# Substitutions in a nanobody against an HTH hxlR-type domain protein

The target was a bacterial HTH hxlR-type domain-containing protein: MNIEPVDDRCPVEFAVNMIGGKWKLLIINRLIRHSTIRFNELQKMLDPITHRTLTRQLRELEEAGLINRVTHPVVPPKVEYSLTEKGQSLTSILFQLGDWGAKHM

The starting nanobody, numbered sequentially along its chain, was: DVQLVESGGGLVQPGGSLRLSCAASGRTSSIVVMGWFRQAPGKEREFIGAILWSNGKTYYALSEYGRFTISRDNSKNTLYLQMNSLRPEDTAVYYCAALVRSPLLVYLQPDYWGQGTLVTVSS

Predicted complex (target, then binder):
């Protein structure tokens, strides 16, 4: 997928770097179906993901501008996640990916 | 439970237009996304587009060239598909589908489907 210098970033490669891997798309799936999810609830839904792995995945998604992170100032702290507008824009793509997958299973 | 009922299908000439409707009833407050699919004879079902129910934003299949427009009437829980410049290859059964909020489901496949409405494009 090499392109001219004016296209110095392959769009597919850019997307893979942002949302690729096993966990990021699964996290986004859960957030599409819910308005907000607490960290512990999300971890249970993605079992057997570890706390450390989920923390890293969520931070990368936040840095990419795909999710919001809200920390409530209670004891112990409560952390919740939701999709940004940019994250929500993946909805049609995920539907199409799921449809393609169902056709080829 | 959500019930979906499509209407508006029928026979139309090439180049014509048709508007499909999908009325949602039941536990409609749980709806997150609604969308349209179609299945032509001998083909697999294909995605047309979807609308995110919270904000009304629409997203179309990558192969869609702008002949179809999805809209909604939120007060009536009704989804629409406006189809313009129809061609014989648009002949298919058109399905309305809904995705609802659920902690049990992992995949983004529709939870509820209508029975479909037939669109035939023929002279």
């Amino acid at each position: 997928m090499n392109i001219e210098p004016v296209d110095d970033r392959c769009p597919v490669e850019f997307a893979v770097n942002m949302i690729g891997g096993k966990w990021k798309l699964l996290i986004i799936n859960r957030l599409i179906r819910h308005s907000t999810i607490r960290f512990n609830e999300l971890q249970k839904m993605l079992d057997p993901i570890t706390h450390r792995t989920l923390t890293r995945q969520l931070r990368e998604l936040e840095e990419a501008g795909l999710i919001n992170r809200v920390t409530h100032p209670v004891v112990p702290p409560k952390v919740e996640y939701s999709l940004t507008e940019k994250g929500q824009s993946l909805t049609s793509i995920l539907f199409q990916l799921g449809d393609w997958g169902a056709k080829h299973m | 439970d959500v019930q979906l009922v499509e209407s508006g299908g029928g026979l139309v000439q090439p180049g014509g237009s048709l508007r499909l409707s999908c009325a949602a009833s039941g536990r409609t407050s749980s709806i997150v996304v609604m969308g349209w699919f179609r299945q032509a004879p001998g083909k697999e079902r294909e995605f047309i587009g979807a609308i995110l129910w919270s904000n009304g934003k629409t997203y179309y299949a990558l192969s869609e060239y702008g002949r179809f427009t999805i809209s909604r009437d939120n007060s009536k829980n009704t989804l629409y598909l406006q189809m313009n410049s129809l061609r014989p290859e648009d002949t298919a059964v058109y399905y309305c589908a809904a995705l609802v909020r659920s902690p049990l489901l992992v995949y983004l496949q529709p939870d509820y489907w209508g029975q479909g409405t037939l669109v035939t494009v023929s002279s």

All structures and binding effects here were computed, so they are plausible estimates rather than measurements.

1. With P103Q, the binder's engagement with the target was predicted to be preserved. In the binder's CDR3 loop, Pro103 had only grazed target His34 and Met45. Glutamine rested against His34 and made a backbone hydrogen bond with target Arg30, but binder Arg101 lost its contact with His34, so the changes may have cancelled. The starting design remained the reference, the best design so far.

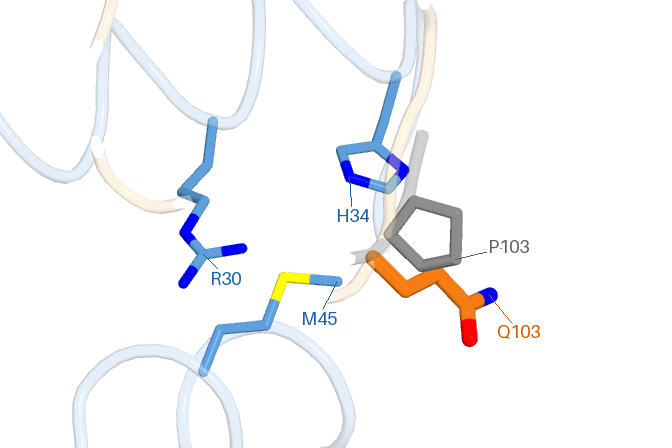
P103Q is shown with the old side chain gray, the new one orange, and target Arg30, His34 and Met45 blue. Here and below, any dashes link polar atoms that lie close in one sampled model; only those that persist from model to model count as bonds in the text.

2. The L105A candidate's computed affinity seemed about the same as the reference's. Leucine at this CDR3 position lay against target Arg33, and the much smaller alanine did too, suggesting that the extra carbons contributed little. The reference was unchanged.

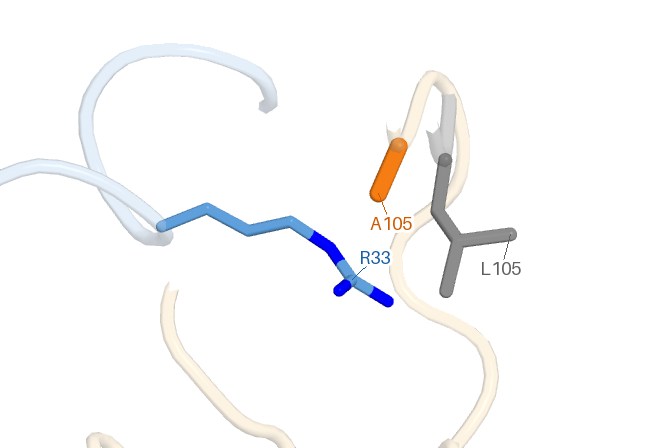
L105A is shown beside target Arg33.

3. The prediction for V33I+L105A was a probable gain in affinity. In CDR1, Val33 had touched target Thr91 and Phe95; isoleucine, one carbon larger, also reached Ser92. Binder Ala105 added a backbone hydrogen bond with target Arg30, while binder Asn55 lost its bond to target Gln88. Since L105A alone had been neutral, fuller packing by isoleucine was the likelier cause. This candidate became the reference.

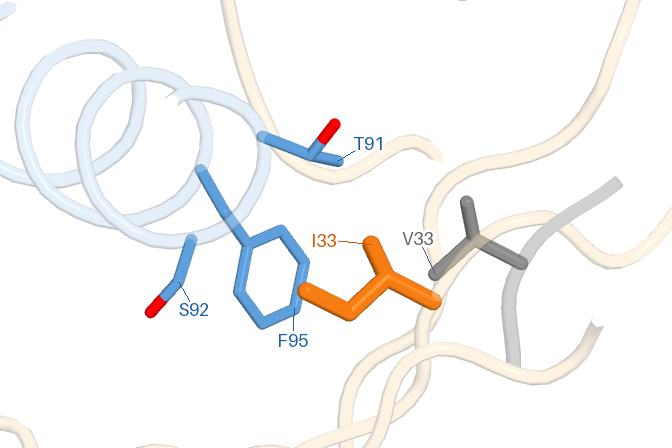
V33I is shown with target Thr91, Ser92 and Phe95.

4. The binder with V32I+I33V was predicted to underperform the reference. The pair enlarged a CDR1 residue that had only skimmed target Ile32 and Thr91, and shortened the one seated on Thr91, Ser92 and Phe95. This may have moved bulk away from where it was useful, but the candidate could not be placed reliably on the target. It was dropped.

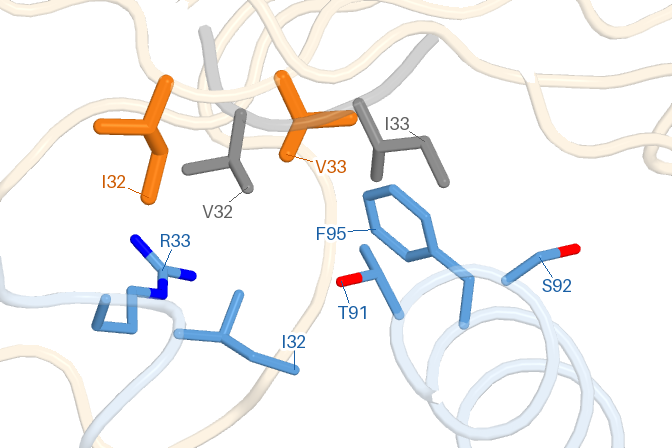
V32I+I33V is shown with target Ile32, Arg33, Thr91, Ser92 and Phe95.

5. M34Y+L99Y was expected to make the binder far less potent than the reference. Met34 in CDR1 had scarcely reached target Phe95, whereas Leu99 in CDR3 had nestled against Arg33 and Phe95. Tyrosine rings might have crowded the interface or disturbed the nanobody's fold, though no dependable complex emerged to show either. Neither substitution was kept.

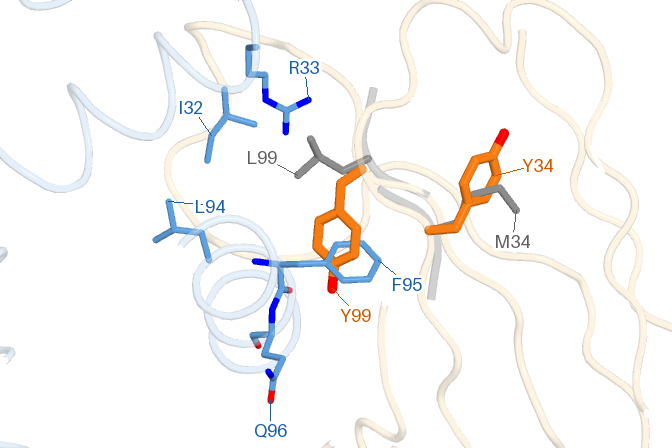
M34Y+L99Y is laid onto the earlier design's pose, with target Ile32, Arg33, Leu94, Phe95 and Gln96.

6. Once the binder took on L108Q, its modelled engagement was impaired. Leu108 in CDR3 had leaned on target Asn29. Glutamine is similar in size but polar, so the position may need a nonpolar side chain. The new contacts were too uncertain to interpret, and leucine stayed.

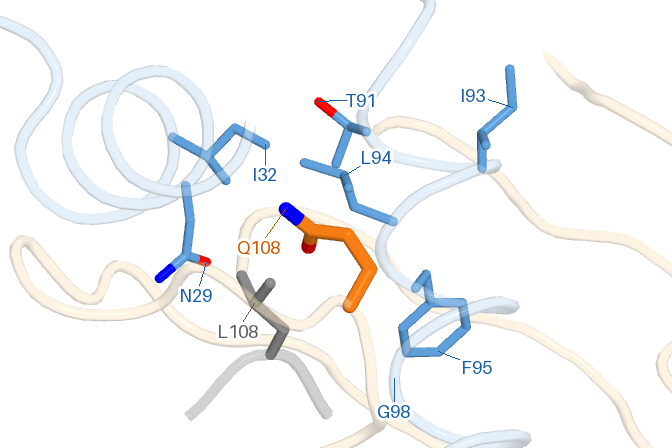
L108Q is laid onto the earlier design's pose, near target residues including Asn29, Ile32 and Phe95.

7. The L108W candidate's predicted affinity appeared lower than the reference's. Tryptophan offered ample nonpolar surface in place of the leucine against target Asn29, yet yielded no trustworthy binding geometry. Together with the glutamine result, this suggested that size and shape mattered as well as hydrophobicity. Leucine was again retained.

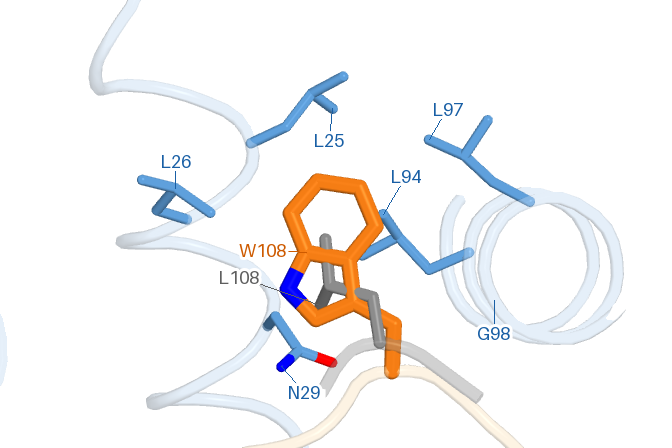
L108W is shown with target Leu25, Leu26, Asn29, Leu94, Leu97 and Gly98.

8. For V106G, the calculation pointed to a probable loss in affinity. Val106 in CDR3 had rested on target Arg30. Glycine removes that side chain and frees the backbone, and either effect could have hurt; the complex was too uncertain to distinguish them. The reference stood.

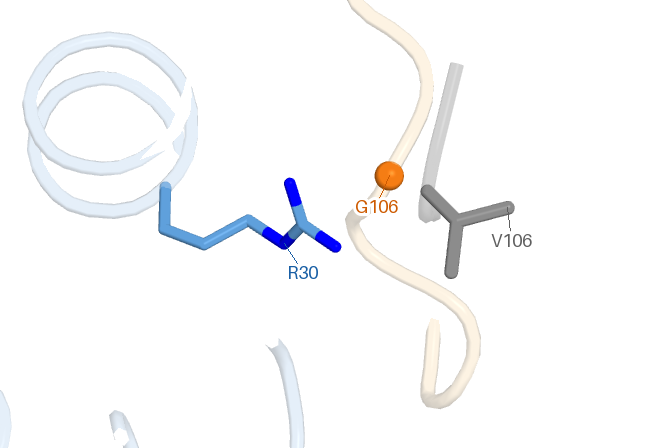
V106G is shown beside target Arg30.

9. The binder with Y107F fell short of the reference in predicted binding. Both tyrosine and phenylalanine at this CDR3 position made a backbone hydrogen bond with target Arg33, so the contacts did not explain why removing the hydroxyl mattered. The substitution was set aside.

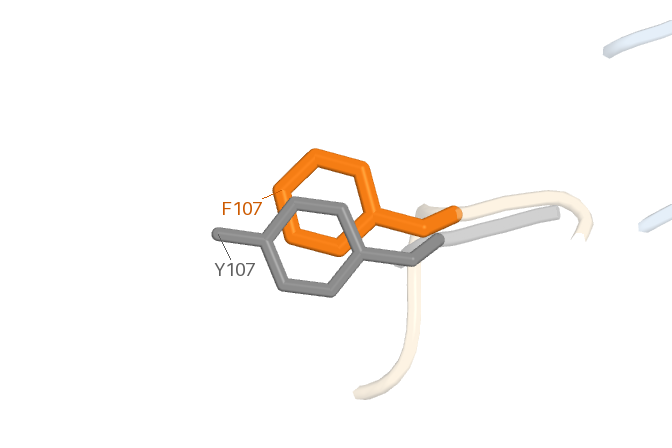
Y107F is shown with no target residue close enough to be drawn.

10. P103G+L108E was predicted to leave the binder less potent. It exchanged a rigid proline at the edge of target His34 for flexible glycine, and put a charge where leucine had met target Asn29. A looser loop or a poorly accommodated carboxylate could have been responsible, but no reliable arrangement was found. The pair was discarded.

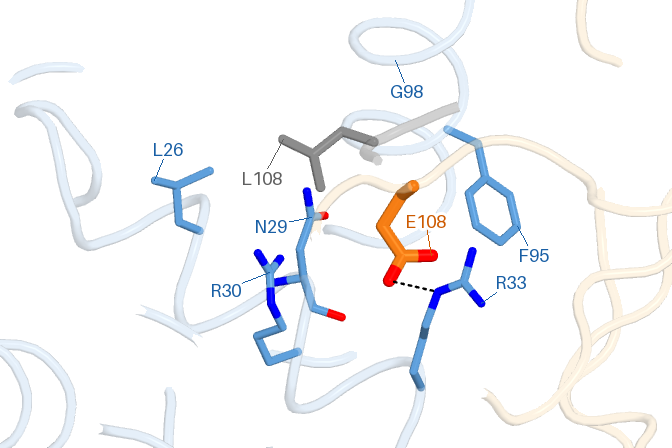
L108E is shown with target Leu26, Asn29, Arg30, Arg33, Phe95 and Gly98.

11. With P110Y, engagement was expected to be severely impaired. The compact Pro110 in CDR3 had sat against target Phe95 and Asp99. A large aromatic side chain may not have fitted there, although the candidate's position on the target remained unresolved. It was not carried forward.

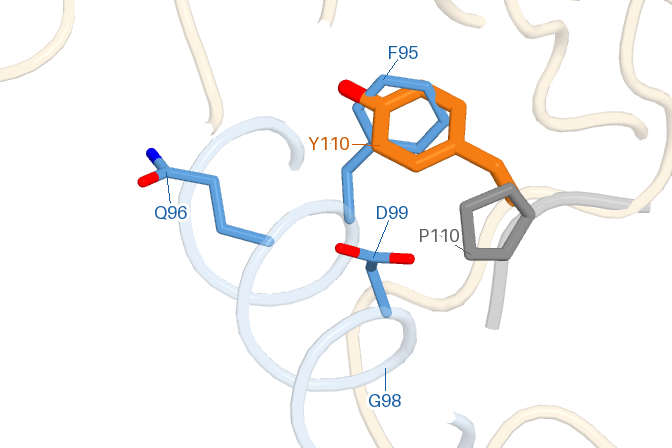
P110Y is laid onto the earlier design's pose, with target Phe95, Gln96, Gly98 and Asp99.

12. The L104I candidate's computed affinity seemed higher than the reference's. Neither residue at this CDR3 position touched the target consistently, so the contacts offered no explanation. Isoleucine branches closer to the backbone and might have favored a useful loop shape. This candidate became the reference.

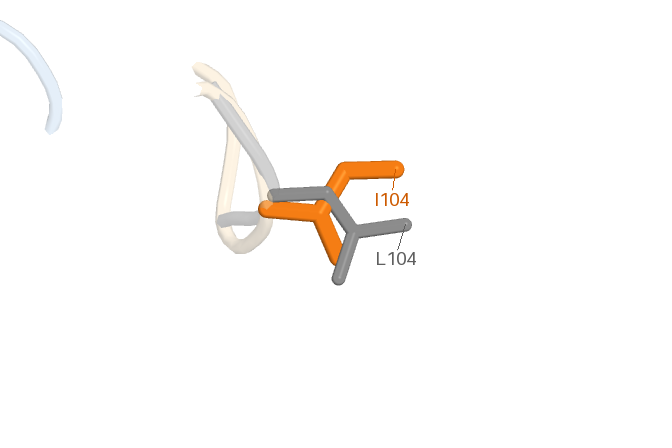
L104I is shown with no target residue near enough to appear.

13. The modelled verdict on P110D was a probable gain in affinity. Aspartate gave up proline's contacts with target Phe95 and Asp99 and only brushed Arg33. Elsewhere, binder Leu99 reached target Ile32 and binder Ile104 settled against target His34 and Glu41, while binder Val100 and Ala105 lost backbone hydrogen bonds. The benefit plausibly came from a resettling of CDR3 that small aspartate allowed and bulky tyrosine had not. P110D joined the reference.

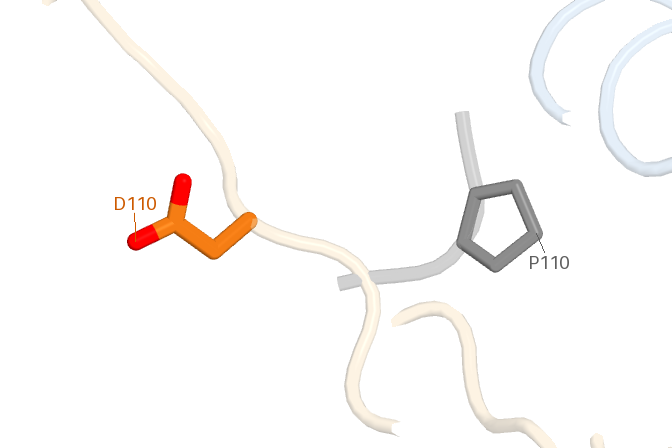
P110D is shown with the old binder laid onto the new pose and no target residue close enough to draw.

14. The binder with L52S+L99W was predicted to underperform the reference by a wide margin. In CDR2, serine lost the contact that Leu52 had made with target Thr91. Binder Trp99 kept leucine's contacts with target Ile32, Arg33 and Phe95 and added Leu94, but touching more residues need not mean fitting better. Both aromatic replacements of Leu99 had fared badly, hinting at a size limit, though each came with another substitution. The reference was retained.

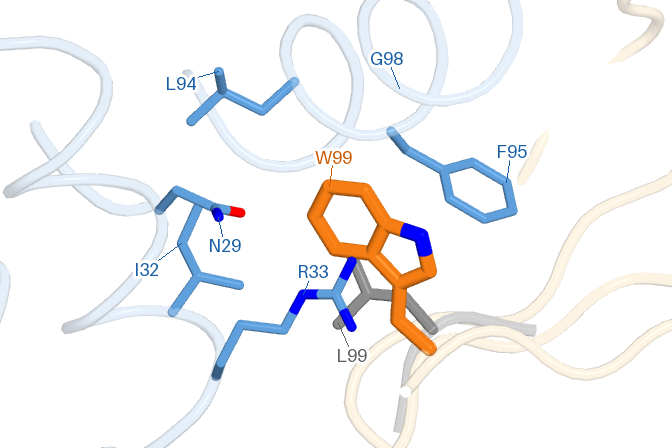
L99W is shown with target Asn29, Ile32, Arg33, Leu94, Phe95 and Gly98.

15. I33V+I104G was expected to render the binder far less potent. Binder Val33 no longer reached target Ser92. Binder Ile104 had covered target His34, Glu41 and Met45, whereas glycine offered only a backbone hydrogen bond with His34. Lost packing at either site or both probably outweighed new contacts, including a salt bridge from binder Glu44 to target Lys103. Both isoleucines stayed.

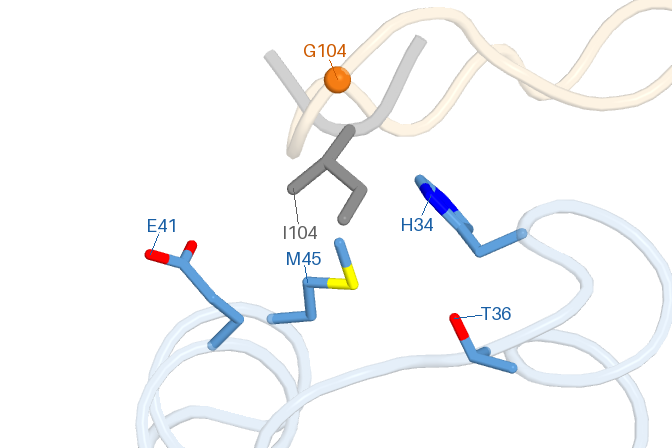
I104G is shown with target His34, Thr36, Glu41 and Met45.

16. When the binder took on S102E+Y107K, its predicted engagement was greatly enhanced. In CDR3, Glu102 preserved serine's backbone hydrogen bonds with target Arg33 and His34, pressed against both residues, and formed a salt bridge with Arg33. Binder Pro103 gained a backbone hydrogen bond with target His34, as did binder Ala105 and Val106 with target Arg30. Binder Lys107, like the tyrosine it replaced, hardly met the target. Charge pairing by glutamate was thus the more evident explanation, although neither substitution was tested alone. Both entered the reference.

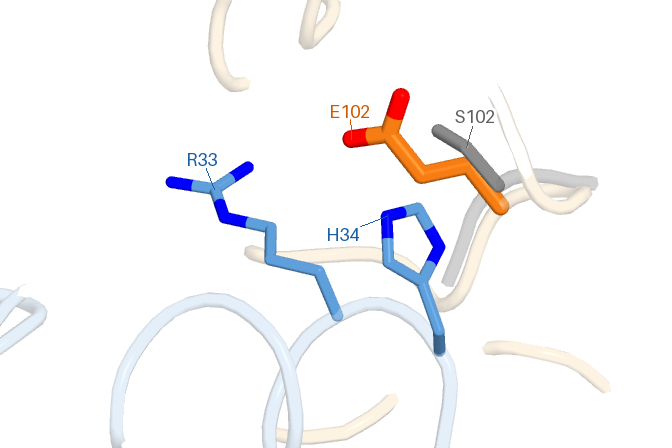
S102E is shown with target Arg33 and His34.

17. The G35M candidate's modelled affinity appeared lower than the reference's. Gly35 in CDR1 had made only glancing contact with target Phe95. Methionine lay against the ring, as binder Asp111 and Trp113 now did, but binder Ile33 and Ala50 lost their hold on it. Glycine probably left room for Phe95 to sit well, and it was kept.

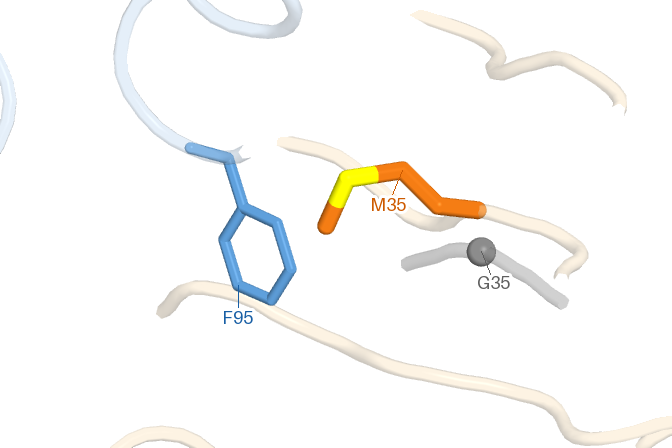
G35M is shown beside target Phe95.

18. For V106L, the prediction was probably no real difference. Leucine kept valine's backbone hydrogen bond with target Arg30 and extended to Lys44 and Met45. Given the earlier loss with glycine, an aliphatic side chain seemed useful here, with valine already sufficient. The reference did not change.

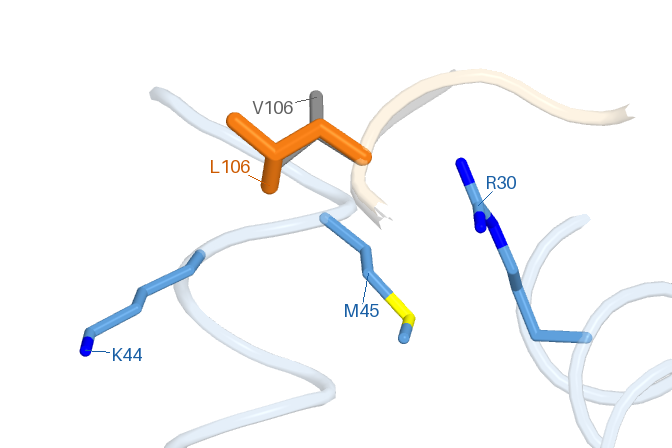
V106L is shown with target Arg30, Lys44 and Met45.

19. The binder with L108F+D111G fell far behind the reference in computed binding. Binder Leu108 had by now lain against target Arg30 and Arg33; phenylalanine met Asn29 and Arg33 instead. Glycine erased the salt bridge from Asp111 in CDR3 to target Arg33, and binder Glu102 lost its packing against Arg33 and His34. A weakened network around Arg33 was a plausible cause, but either substitution could have contributed. The pair was rejected.

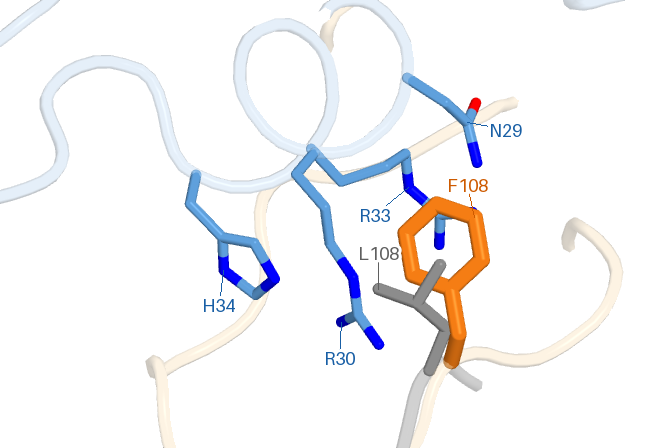
L108F is shown with target Asn29, Arg30, Arg33 and His34.

The best design overall was candidate 16, carrying V33I+S102E+L104I+L105A+Y107K+P110D. It was predicted to bind far better than the starting nanobody, and its interface was modelled with confidence.

Its sequence was: DVQLVESGGGLVQPGGSLRLSCAASGRTSSIVIMGWFRQAPGKEREFIGAILWSNGKTYYALSEYGRFTISRDNSKNTLYLQMNSLRPEDTAVYYCAALVREPIAVKLQDDYWGQGTLVTVSS

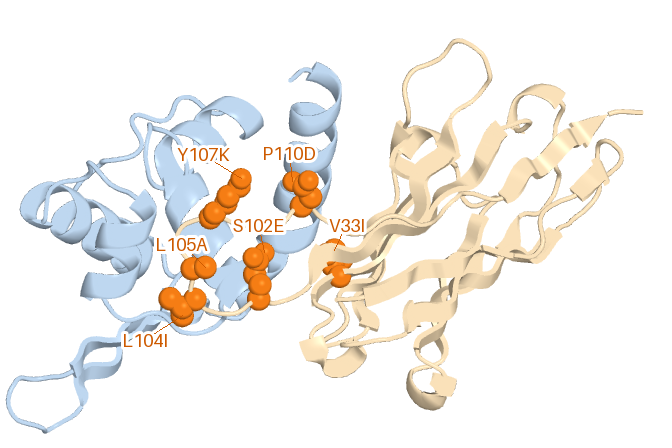
The whole final complex is shown with the target pale blue, the binder pale orange, and side chains that differ from the start as orange spheres.

The predictions favored a binder that held two patches of this target. Around target Arg30, Arg33 and His34, they favored acidic side chains at binder positions 102 and 111, both paired with Arg33, and a CDR3 backbone placed for hydrogen bonding. Medium-sized aliphatic residues completed this side of the binder: isoleucine at 104, valine or leucine at 106, and leucine at 108. Alanine sufficed at 105, and aspartate suited 110 despite little direct contact.

Around target Phe95, the predictions favored close nonpolar packing from binder Ile33, Phe37, Ala50, Ala97 and Leu99, with Gly35 leaving space and framework Arg45 pairing with nearby target Asp99. They argued against methionine at binder position 35, glycine at 106, phenylalanine at 107, glutamine or tryptophan at 108, and tyrosine at 110. On the weaker evidence of paired substitutions, they also discouraged aromatic residues at 99 and glycine at 104 or 111.